# Changing a minibinder against a histidine phosphatase family protein

The target is a histidine phosphatase family protein from Propionibacteriaceae.

Target sequence: MTRIALVRHGQTSWNAANRFQGSSDVELNDIGRDQARQGAAWLAESLPDAQWDSIRFSPLSRAAETGGIIGDALTIDAQGALPSLTERDWGLAEGLTFEECVERWPQMGEVDEFAARELIPGAEPPDLVIARGRYALSTLVYRFPDAQVIAVSHGTILRLAVNDLLGGQVGFVPNTGVIVLDAWHEDGELAVEFVKKSWDATLSSR

Starting binder: MSKKKLRKLAKKLSEEMKALLKTVLAEAEEEDDDDEDDLIEGIYLMKYVVPKKDKKQVKELLKILEKEKKKK

Backbone model:
């Protein structure tokens, strides 16, 4: 069994401007760096007996810098990238706001916001995003048996993969929101159990 | 074994699972560049993720990789 603390990276300027980021390598802003320090404090306060064996992060700079801040604050020597943690590729929407997407693809304005995202040309299929998220967790389970690890990733991949495994019990993940899972392989399948999260409110649909 | 040769051998995978293989190759390079053990681990772990229709091809890839490792 592996205890995994899943972290969404801190704020970027594109988060603040409500722009799709995806595979675009947007840096943390100063709020995002402060959020990463707060995430490390939360982990230290909420899991005081944890002995973190490693911190792995998406290779995108916003996740890697969040992971570096957390790993350094918690004195975790074993740090490294894990490419399967990379955000959903948003294709032609990267750099656009939702409103700009609707101007370009008006059919996106005719459905609810989550359904509209599936109309974006070139966006990574959601089943592949789920598969990559599950693959990242299985990698951590295999490499870190009976251990505790931190994984820094992104909002969409965490939401899709974790909700697929937990049946939708964890909604929208805020910047430096933390989801703690216990994970293991059982009968050739990945199994998870929810432990806690760093925020009290359920996902706001708005 | 080269990334191009692996992709050719995996051509029977679904398009989504071919895309997952690119992630698997990238992760093998992050751990120890061109380490066959990291690649074999990555392909092994695909078994926990791919749908049933792709599991047979993943198993065939593993057999080929393990045979080539034994030739060392």
């Amino acid at each position: 069994m592996t205890r995994i603390a899943l972290v969404r990276h801190g704020q970027t300027s594109w988060n603040a401007a409500n722009r799709f980021q995806g595979s675009s390598d947007v840096e943390l802003n100063d709020i995002g760096r402060d959020q990463a320090r707060q995430g490390a404090a939360w982990l230290a306060e909420s899991l005081p007996d944890a002995q973190w064996d490693s911190i792995r992060f998406s290779p995108l700079s916003r996740a890697a810098e969040t992971g570096g801040i957390i790993g350094d604050a918690l004195t975790i020597d074993a740090q490294g990238a894990l490419p399967s943690l990379t955000e959903r590729d948003w294709g032609l929407a990267e750099g656009l706001t939702f409103e700009e997407c609707v101007e370009r693809w008006p059919q996106m304005g005719e459905v609810d916001e989550f359904a509209a995202r599936e109309l974006i040309p070139g966006a990574e299929p959601p089943d592949l995003v789920i598969a990559r998220g599950r693959y990242a967790l299985s990698t951590l389970v295999y490499r870190f048996p009976d251990a505790q690890v931190i994984a820094v990733s992104h909002g969409t991949i965490l939401r899709l993969a974790v909700n697929d495994l937990l049946g939708g019990q964890v909604g929208f993940v805020p910047n430096t929101g933390v989801i703690v899972l216990d994970a293991w392989h059982e009968d050739g399948e990945l199994a998870v159990e929810f432990v806690k999260k760093s925020w009290d409110a359920t996902l706001s649909s708005r | 074994m080269s990334k191009k040769k692996l992709r050719k051998l995996a051509k029977k995978l679904s398009e989504e699972m071919k895309a997952l293989l690119k992630t698997v190759l990238a992760e093998a390079e992050e751990e120890d560049d061109d380490d066959e053990d990291d690649l074999i681990e990555g392909i092994y772990l695909m078994k926990y993720v791919v749908p049933k229709k792709d599991k047979k091809q993943v198993k065939e890839l593993l057999k080929i990789l393990e045979k080539e490792k034994k030739k060392k």

All structures and binding outcomes here are computed predictions, not measurements.

## 1. L45→H/Y48→S

Binder L45 packs against target Y135, S138, T139 and Y142, and binder Y48 against target H185, G188 and E189. For this binder, the pair is predicted to hinder binding severely. No reliable complex emerges. A polar ring replacing leucine and the loss of an aromatic side chain could each disrupt packing.

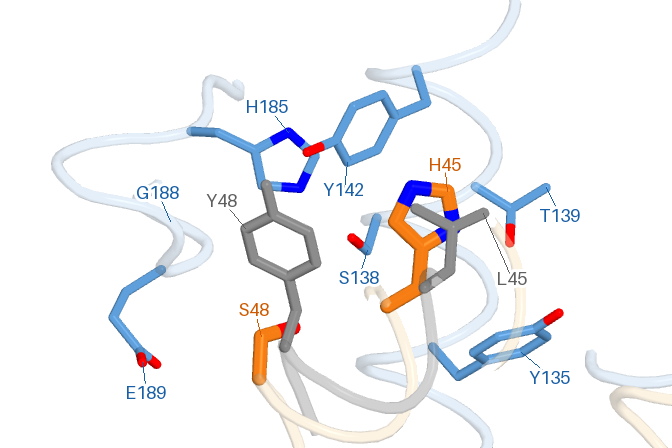
L45→H/Y48→S near target Y135, Y142, H185 and E189, with old side chains gray, new ones orange and target residues blue. Here and below, any dashes link polar atoms that lie close in one sampled model; the text follows the consensus of the predictions, so the two can differ.

## 2. A19→Q

Binder A19, in helix 2, rests on target L128. The change appears to have little effect on predicted binding. Glutamine keeps that contact and adds none, so the starting design remains the incumbent.

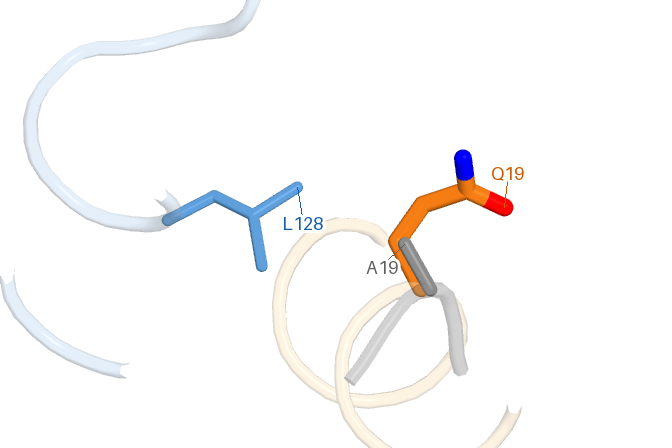
A19→Q beside target L128.

## 3. E41→Y/V49→I

Binder E41 touches target Y142 and forms a salt bridge with R143, while binder V49 meets target R134 and Y135. Once both changes are made, the binder is expected to grip far more loosely than the incumbent. Its placement becomes uncertain. Tyrosine cannot supply the charge pairing, although either change could be responsible.

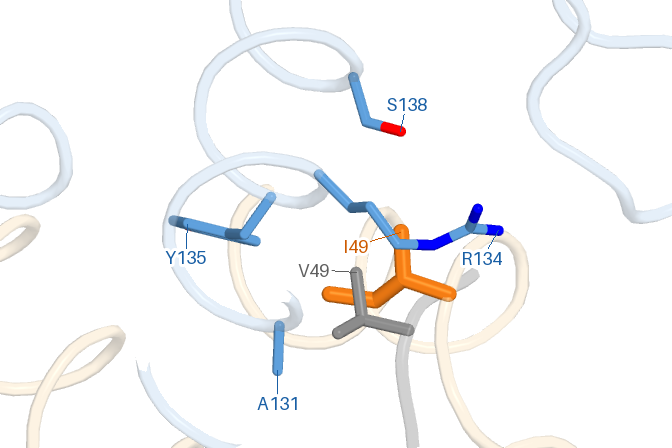
V49→I with target A131, R134, Y135 and S138.

## 4. G42→V

The backbone of binder G42 hydrogen-bonds to target Y135. Valine here is predicted to hinder binding greatly, and the model finds no dependable arrangement. Glycine probably lets helix 3 approach the tyrosine more closely than a branched side chain allows.

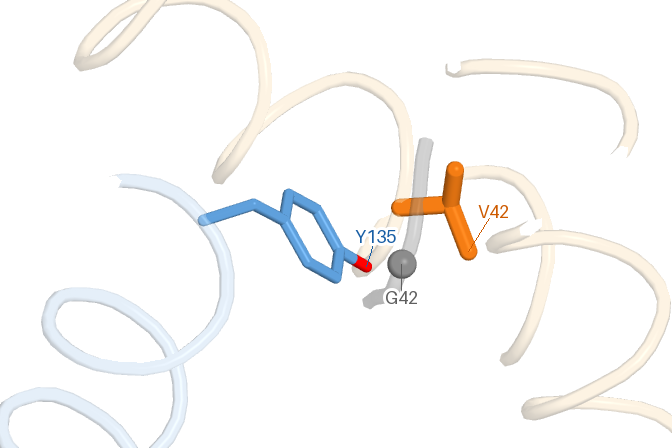
G42→V beside target Y135.

## 5. A19→F/L45→Y

Binder A19 touches target L128, and binder L45 sits between target Y135 and Y142. The pair appears to impair predicted binding badly. No credible complex forms. Either ring might crowd the interface, though the earlier tolerance of glutamine at 19 casts more suspicion on position 45.

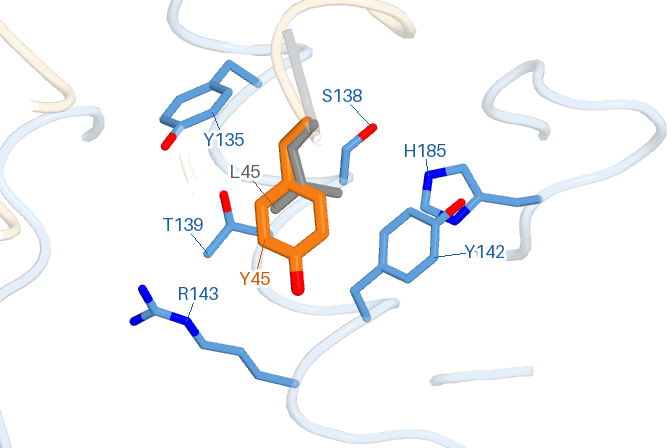
L45→Y among target Y135, S138, T139 and Y142.

## 6. L20→V/Y48→S

Binder L20 lies against target R132 and Y135, and binder Y48 covers target H185, G188 and E189. With these changes, the modelled grip is much looser than the incumbent's, with no settled position on the target. Both side chains shrink, plausibly leaving gaps beneath both contacting helices.

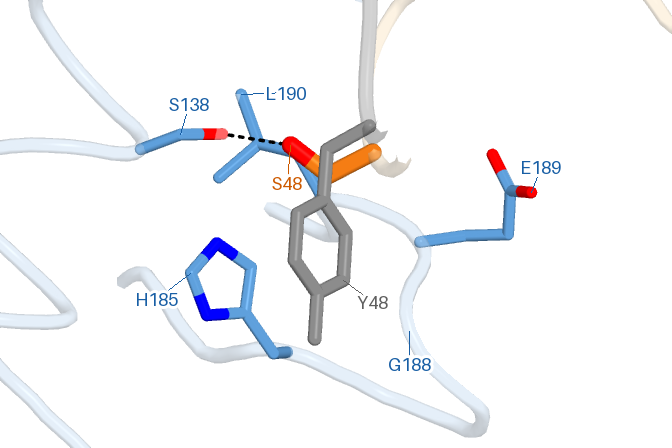
Y48→S near target H185, G188 and E189.

## 7. Y44→W/L45→Q

Binder Y44 and L45 share target Y142, and L45 also reaches Y135, S138 and T139. For this binder, the combination is predicted to be a major hindrance. The complex cannot be placed reliably. Glutamine may be too polar between the target's tyrosines, but the larger tryptophan could also interfere.

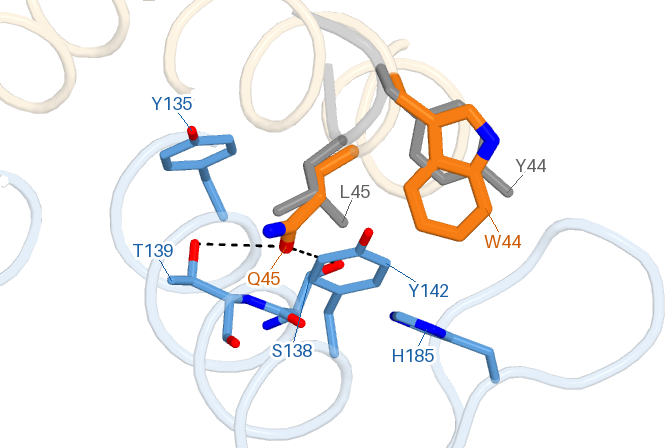
Y44→W/L45→Q near target Y135, T139 and Y142.

## 8. E27→S/G42→A

Binder E27 packs along target L82, P83 and S84, hydrogen-bonding to the backbone and side chain of S84. Binder G42 bonds to target Y135. The changes appear to impair predicted binding, and the incumbent stands. S27 only grazes P83, A42 only grazes Y135, and binder T23 loses target S84 and R132. Serine is probably too short to reach, while alanine may push against the tyrosine.

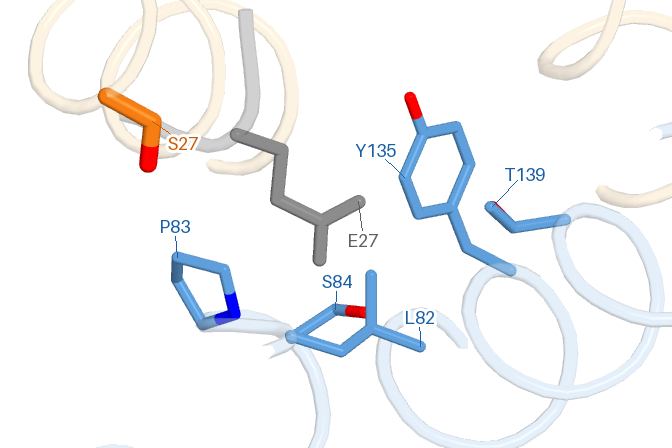
E27→S with target L82, P83 and S84.

## 9. E27→A/M46→V

Binder E27 bonds to target S84, whereas binder M46 just brushes target Y135. Once changed, the binder is expected to hold much more loosely than the incumbent. No trustworthy complex results. Alanine has no side-chain group to bond with S84, and valine's poorer fit to helices may contribute.

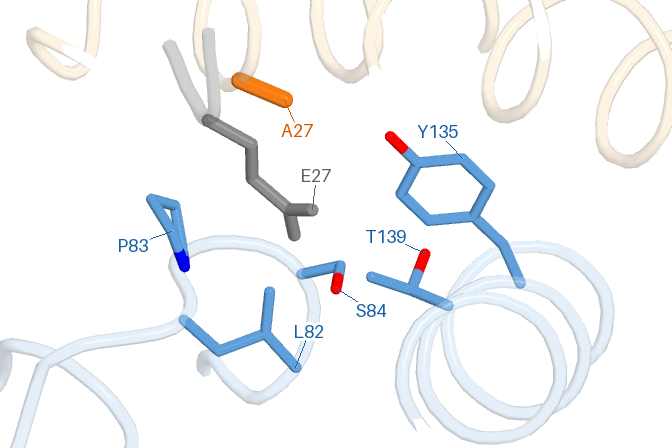
E27→A near target L82, P83 and S84.

## 10. E30→F/V49→I

Binder E30 touches target P83, and binder V49 touches target R134 and Y135. The pair is predicted to be roughly binding-neutral and is not kept. F30 adds target P59 and A81, I49 adds A131, and binder K55 bonds to the backbone of target G188. Losing the bond between binder G42 and target Y135 may offset these gains. Isoleucine's tolerance here points toward E41→Y as the problem in variant 3.

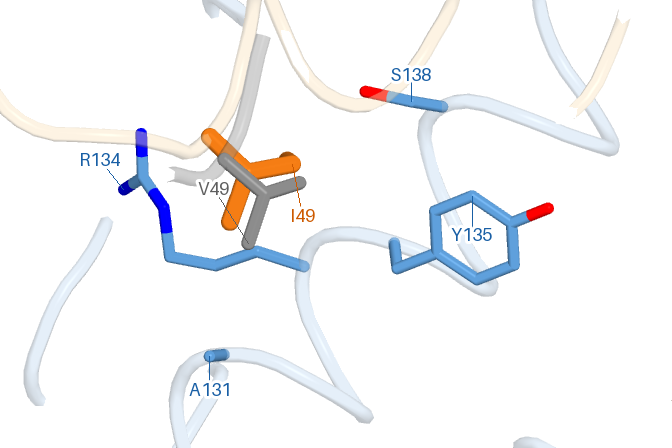
V49→I beside target A131, R134 and Y135.

## 11. E27→Y/L45→R

Binder E27 bonds to target S84, and binder L45 nestles between target Y135 and Y142. These changes appear to impair predicted binding heavily, leaving no convincing complex. Arginine brings positive charge into a partly nonpolar site near target R143, and tyrosine may not reproduce glutamate's bonding geometry.

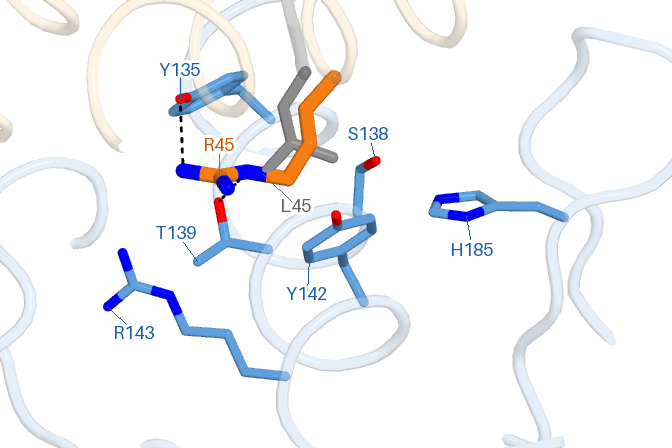
L45→R with target Y135, Y142 and R143.

## 12. E41→W/G42→Y

Binder E41 pairs with target R143, and binder G42 lies against target Y135. With both replaced, the computed grip is far looser than the incumbent's. The binding arrangement is unresolved. The variant removes a salt bridge and puts a ring where even valine seemed too large.

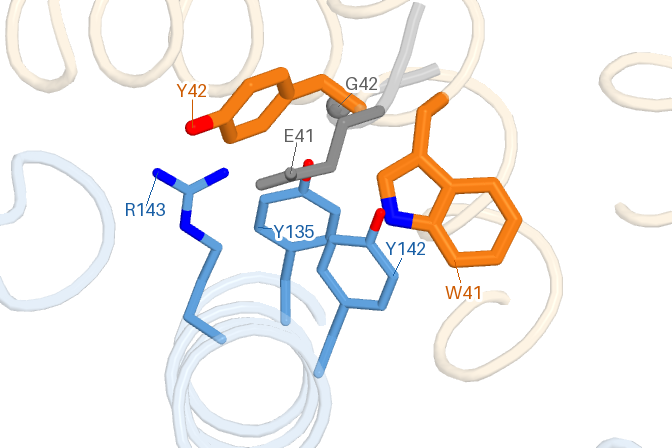
E41→W/G42→Y near target Y135, Y142 and R143.

## 13. E16→I

Binder E16 contacts target P125 and L128. For this binder, isoleucine is predicted to help binding, and the variant becomes the incumbent. I16 keeps only L128, probably a better partner for a hydrocarbon than for a charged group. Elsewhere, binder T23 gains target Y135, binder K55 bonds to the backbone of target G188, and binder L20 and T23 leave target R132.

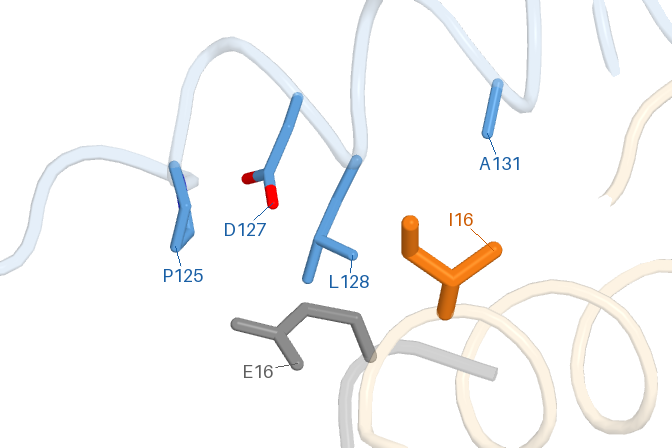
E16→I with target P125, D127, L128 and A131.

## 14. I43→V/Y48→F

Binder I43 has no lasting target contact. In the incumbent, binder Y48 packs against target H185, G188 and E189 and has a backbone hydrogen bond with R134. The pair appears to improve predicted binding, and both changes carry forward. F48 keeps the packing without that bond, suggesting that the ring matters more than the hydroxyl. V43 stays off the target, but an indirect contribution remains possible.

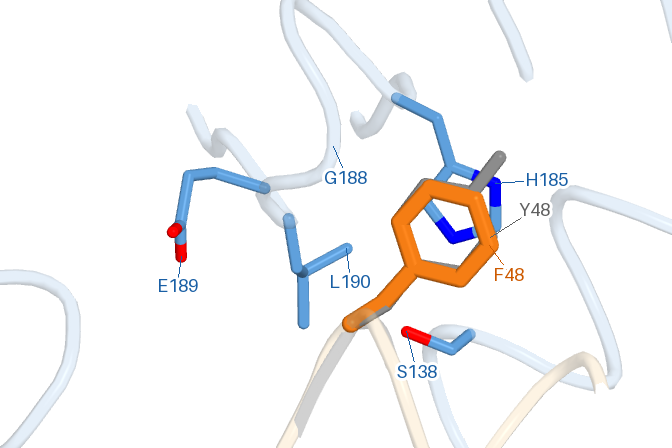
Y48→F beside target H185, G188 and E189.

## 15. E27→K/F48→L

Binder E27 touches target L82 and P83 and bonds to S84, while binder F48 covers target H185, G188 and E189. After these changes, the binder is expected to grip much more loosely than the incumbent. K27 loses the S84 bonds and approaches target R143, where like charges probably repel. L48 no longer reaches E189, and binder E30 loses target P83.

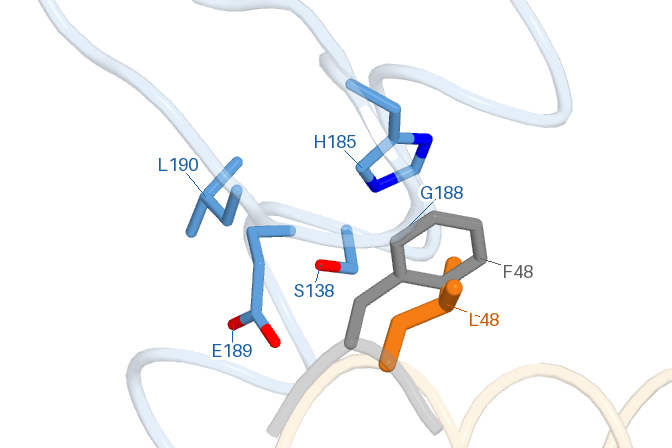
F48→L near target H185, G188 and E189.

## 16. E30→L

Binder E30 rests on target P83. Leucine is predicted to be about binding-neutral, so the incumbent stays. L30 also reaches target A81, but, as with phenylalanine, extra nonpolar contact seems to earn little here.

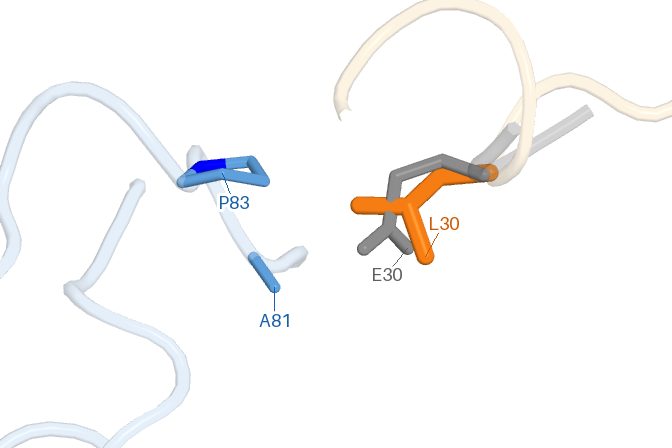
E30→L with target A81 and P83.

## 17. L20→Q/A26→W

Binder L20 now packs against target A131 and Y135, and binder A26 against target P83. The pair appears to impair predicted binding drastically. The model cannot dock the variant with confidence. Glutamine makes a nonpolar contact polar, and tryptophan may overfill the space beside the proline.

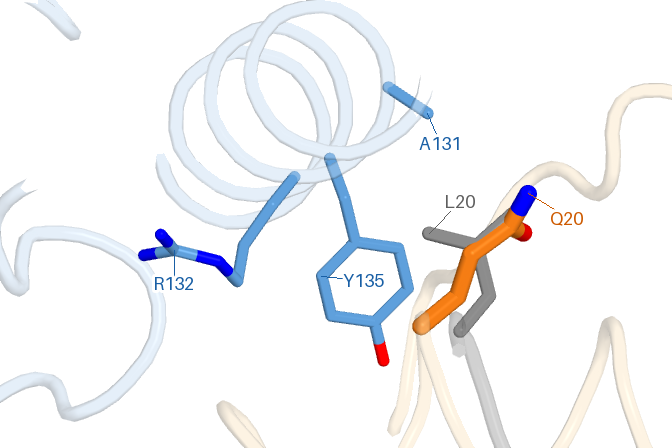
L20→Q, overlaid on the earlier design's pose, with target A131, R132 and Y135.

## 18. L13→Y/E27→Q

Binder L13 lies in a loop without persistent target contact. Binder E27 packs against target L82 and P83 and bonds to S84. Once both changes are made, the binder is expected to grip more tightly than the incumbent, which it replaces. Q27 preserves the packing and hydrogen bonds, suggesting that length and polar geometry matter more than negative charge. Binder E30 gains target A81, while Y13 stays off the target. The contacts do not settle which change is responsible.

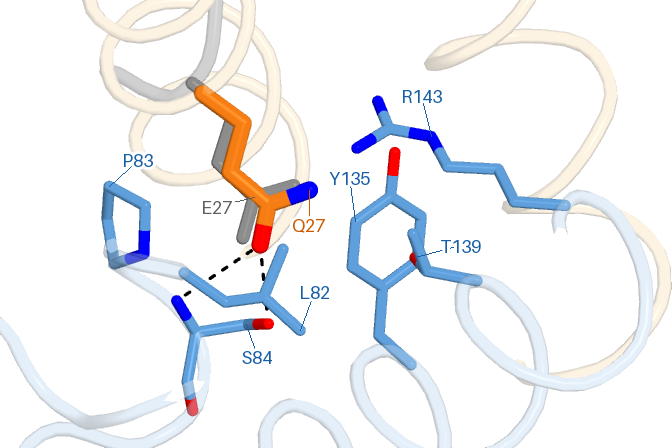
E27→Q with target L82, P83, S84 and R143.

## The resulting design

The best design comes from variant 18 and carries L13→Y/E16→I/E27→Q/I43→V/Y48→F. Its interface is confidently modelled, and its predicted binding is far better than the starting design's.

Final binder: MSKKKLRKLAKKYSEIMKALLKTVLAQAEEEDDDDEDDLIEGVYLMKFVVPKKDKKQVKELLKILEKEKKKK

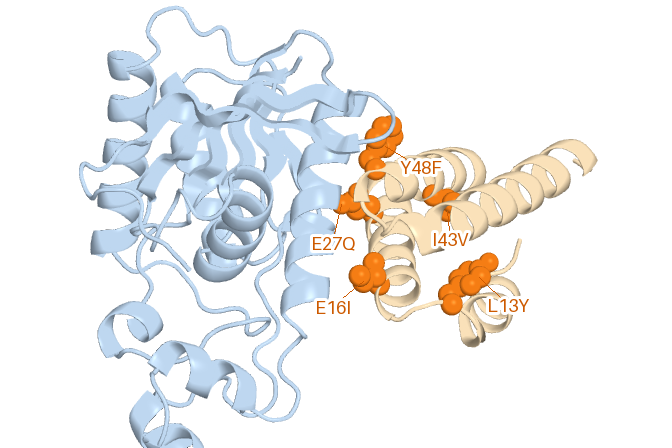
The whole final complex, with the target pale blue, the binder pale orange and side chains that differ from the start as orange spheres.

## What this target wants

The predictions favor binder helices 2 and 3 packed closely around target Y135. Binder L20, T23, V24, L45 and V49 surround that ring, and G42 offers its backbone. Glycine looks best at 42, where valine alone is enough to undo the modelled complex. Leucine is the safest choice at 20 and 45, although every replacement there came with a second change.

Around this core, the predictions favor nonpolar isoleucine at binder position 16 against target L128, and an aromatic ring at 48 against target H185, G188 and E189. Position 27 suits glutamine or glutamate, which can reach and hydrogen-bond to target S84. Binder E31 and E41 pair with target R143, binder Y44 rests on target Y142, and binder K55 engages target G188 and E189. Positions 19, 30 and 49 tolerate some enlargement without a predicted gain.

The predictions argue against bulk at binder position 42, polar or aromatic replacements at 45, and shrinking the ring at 48. They also disfavor trading the acid at 41 for an aromatic, or placing a short or positively charged side chain at 27.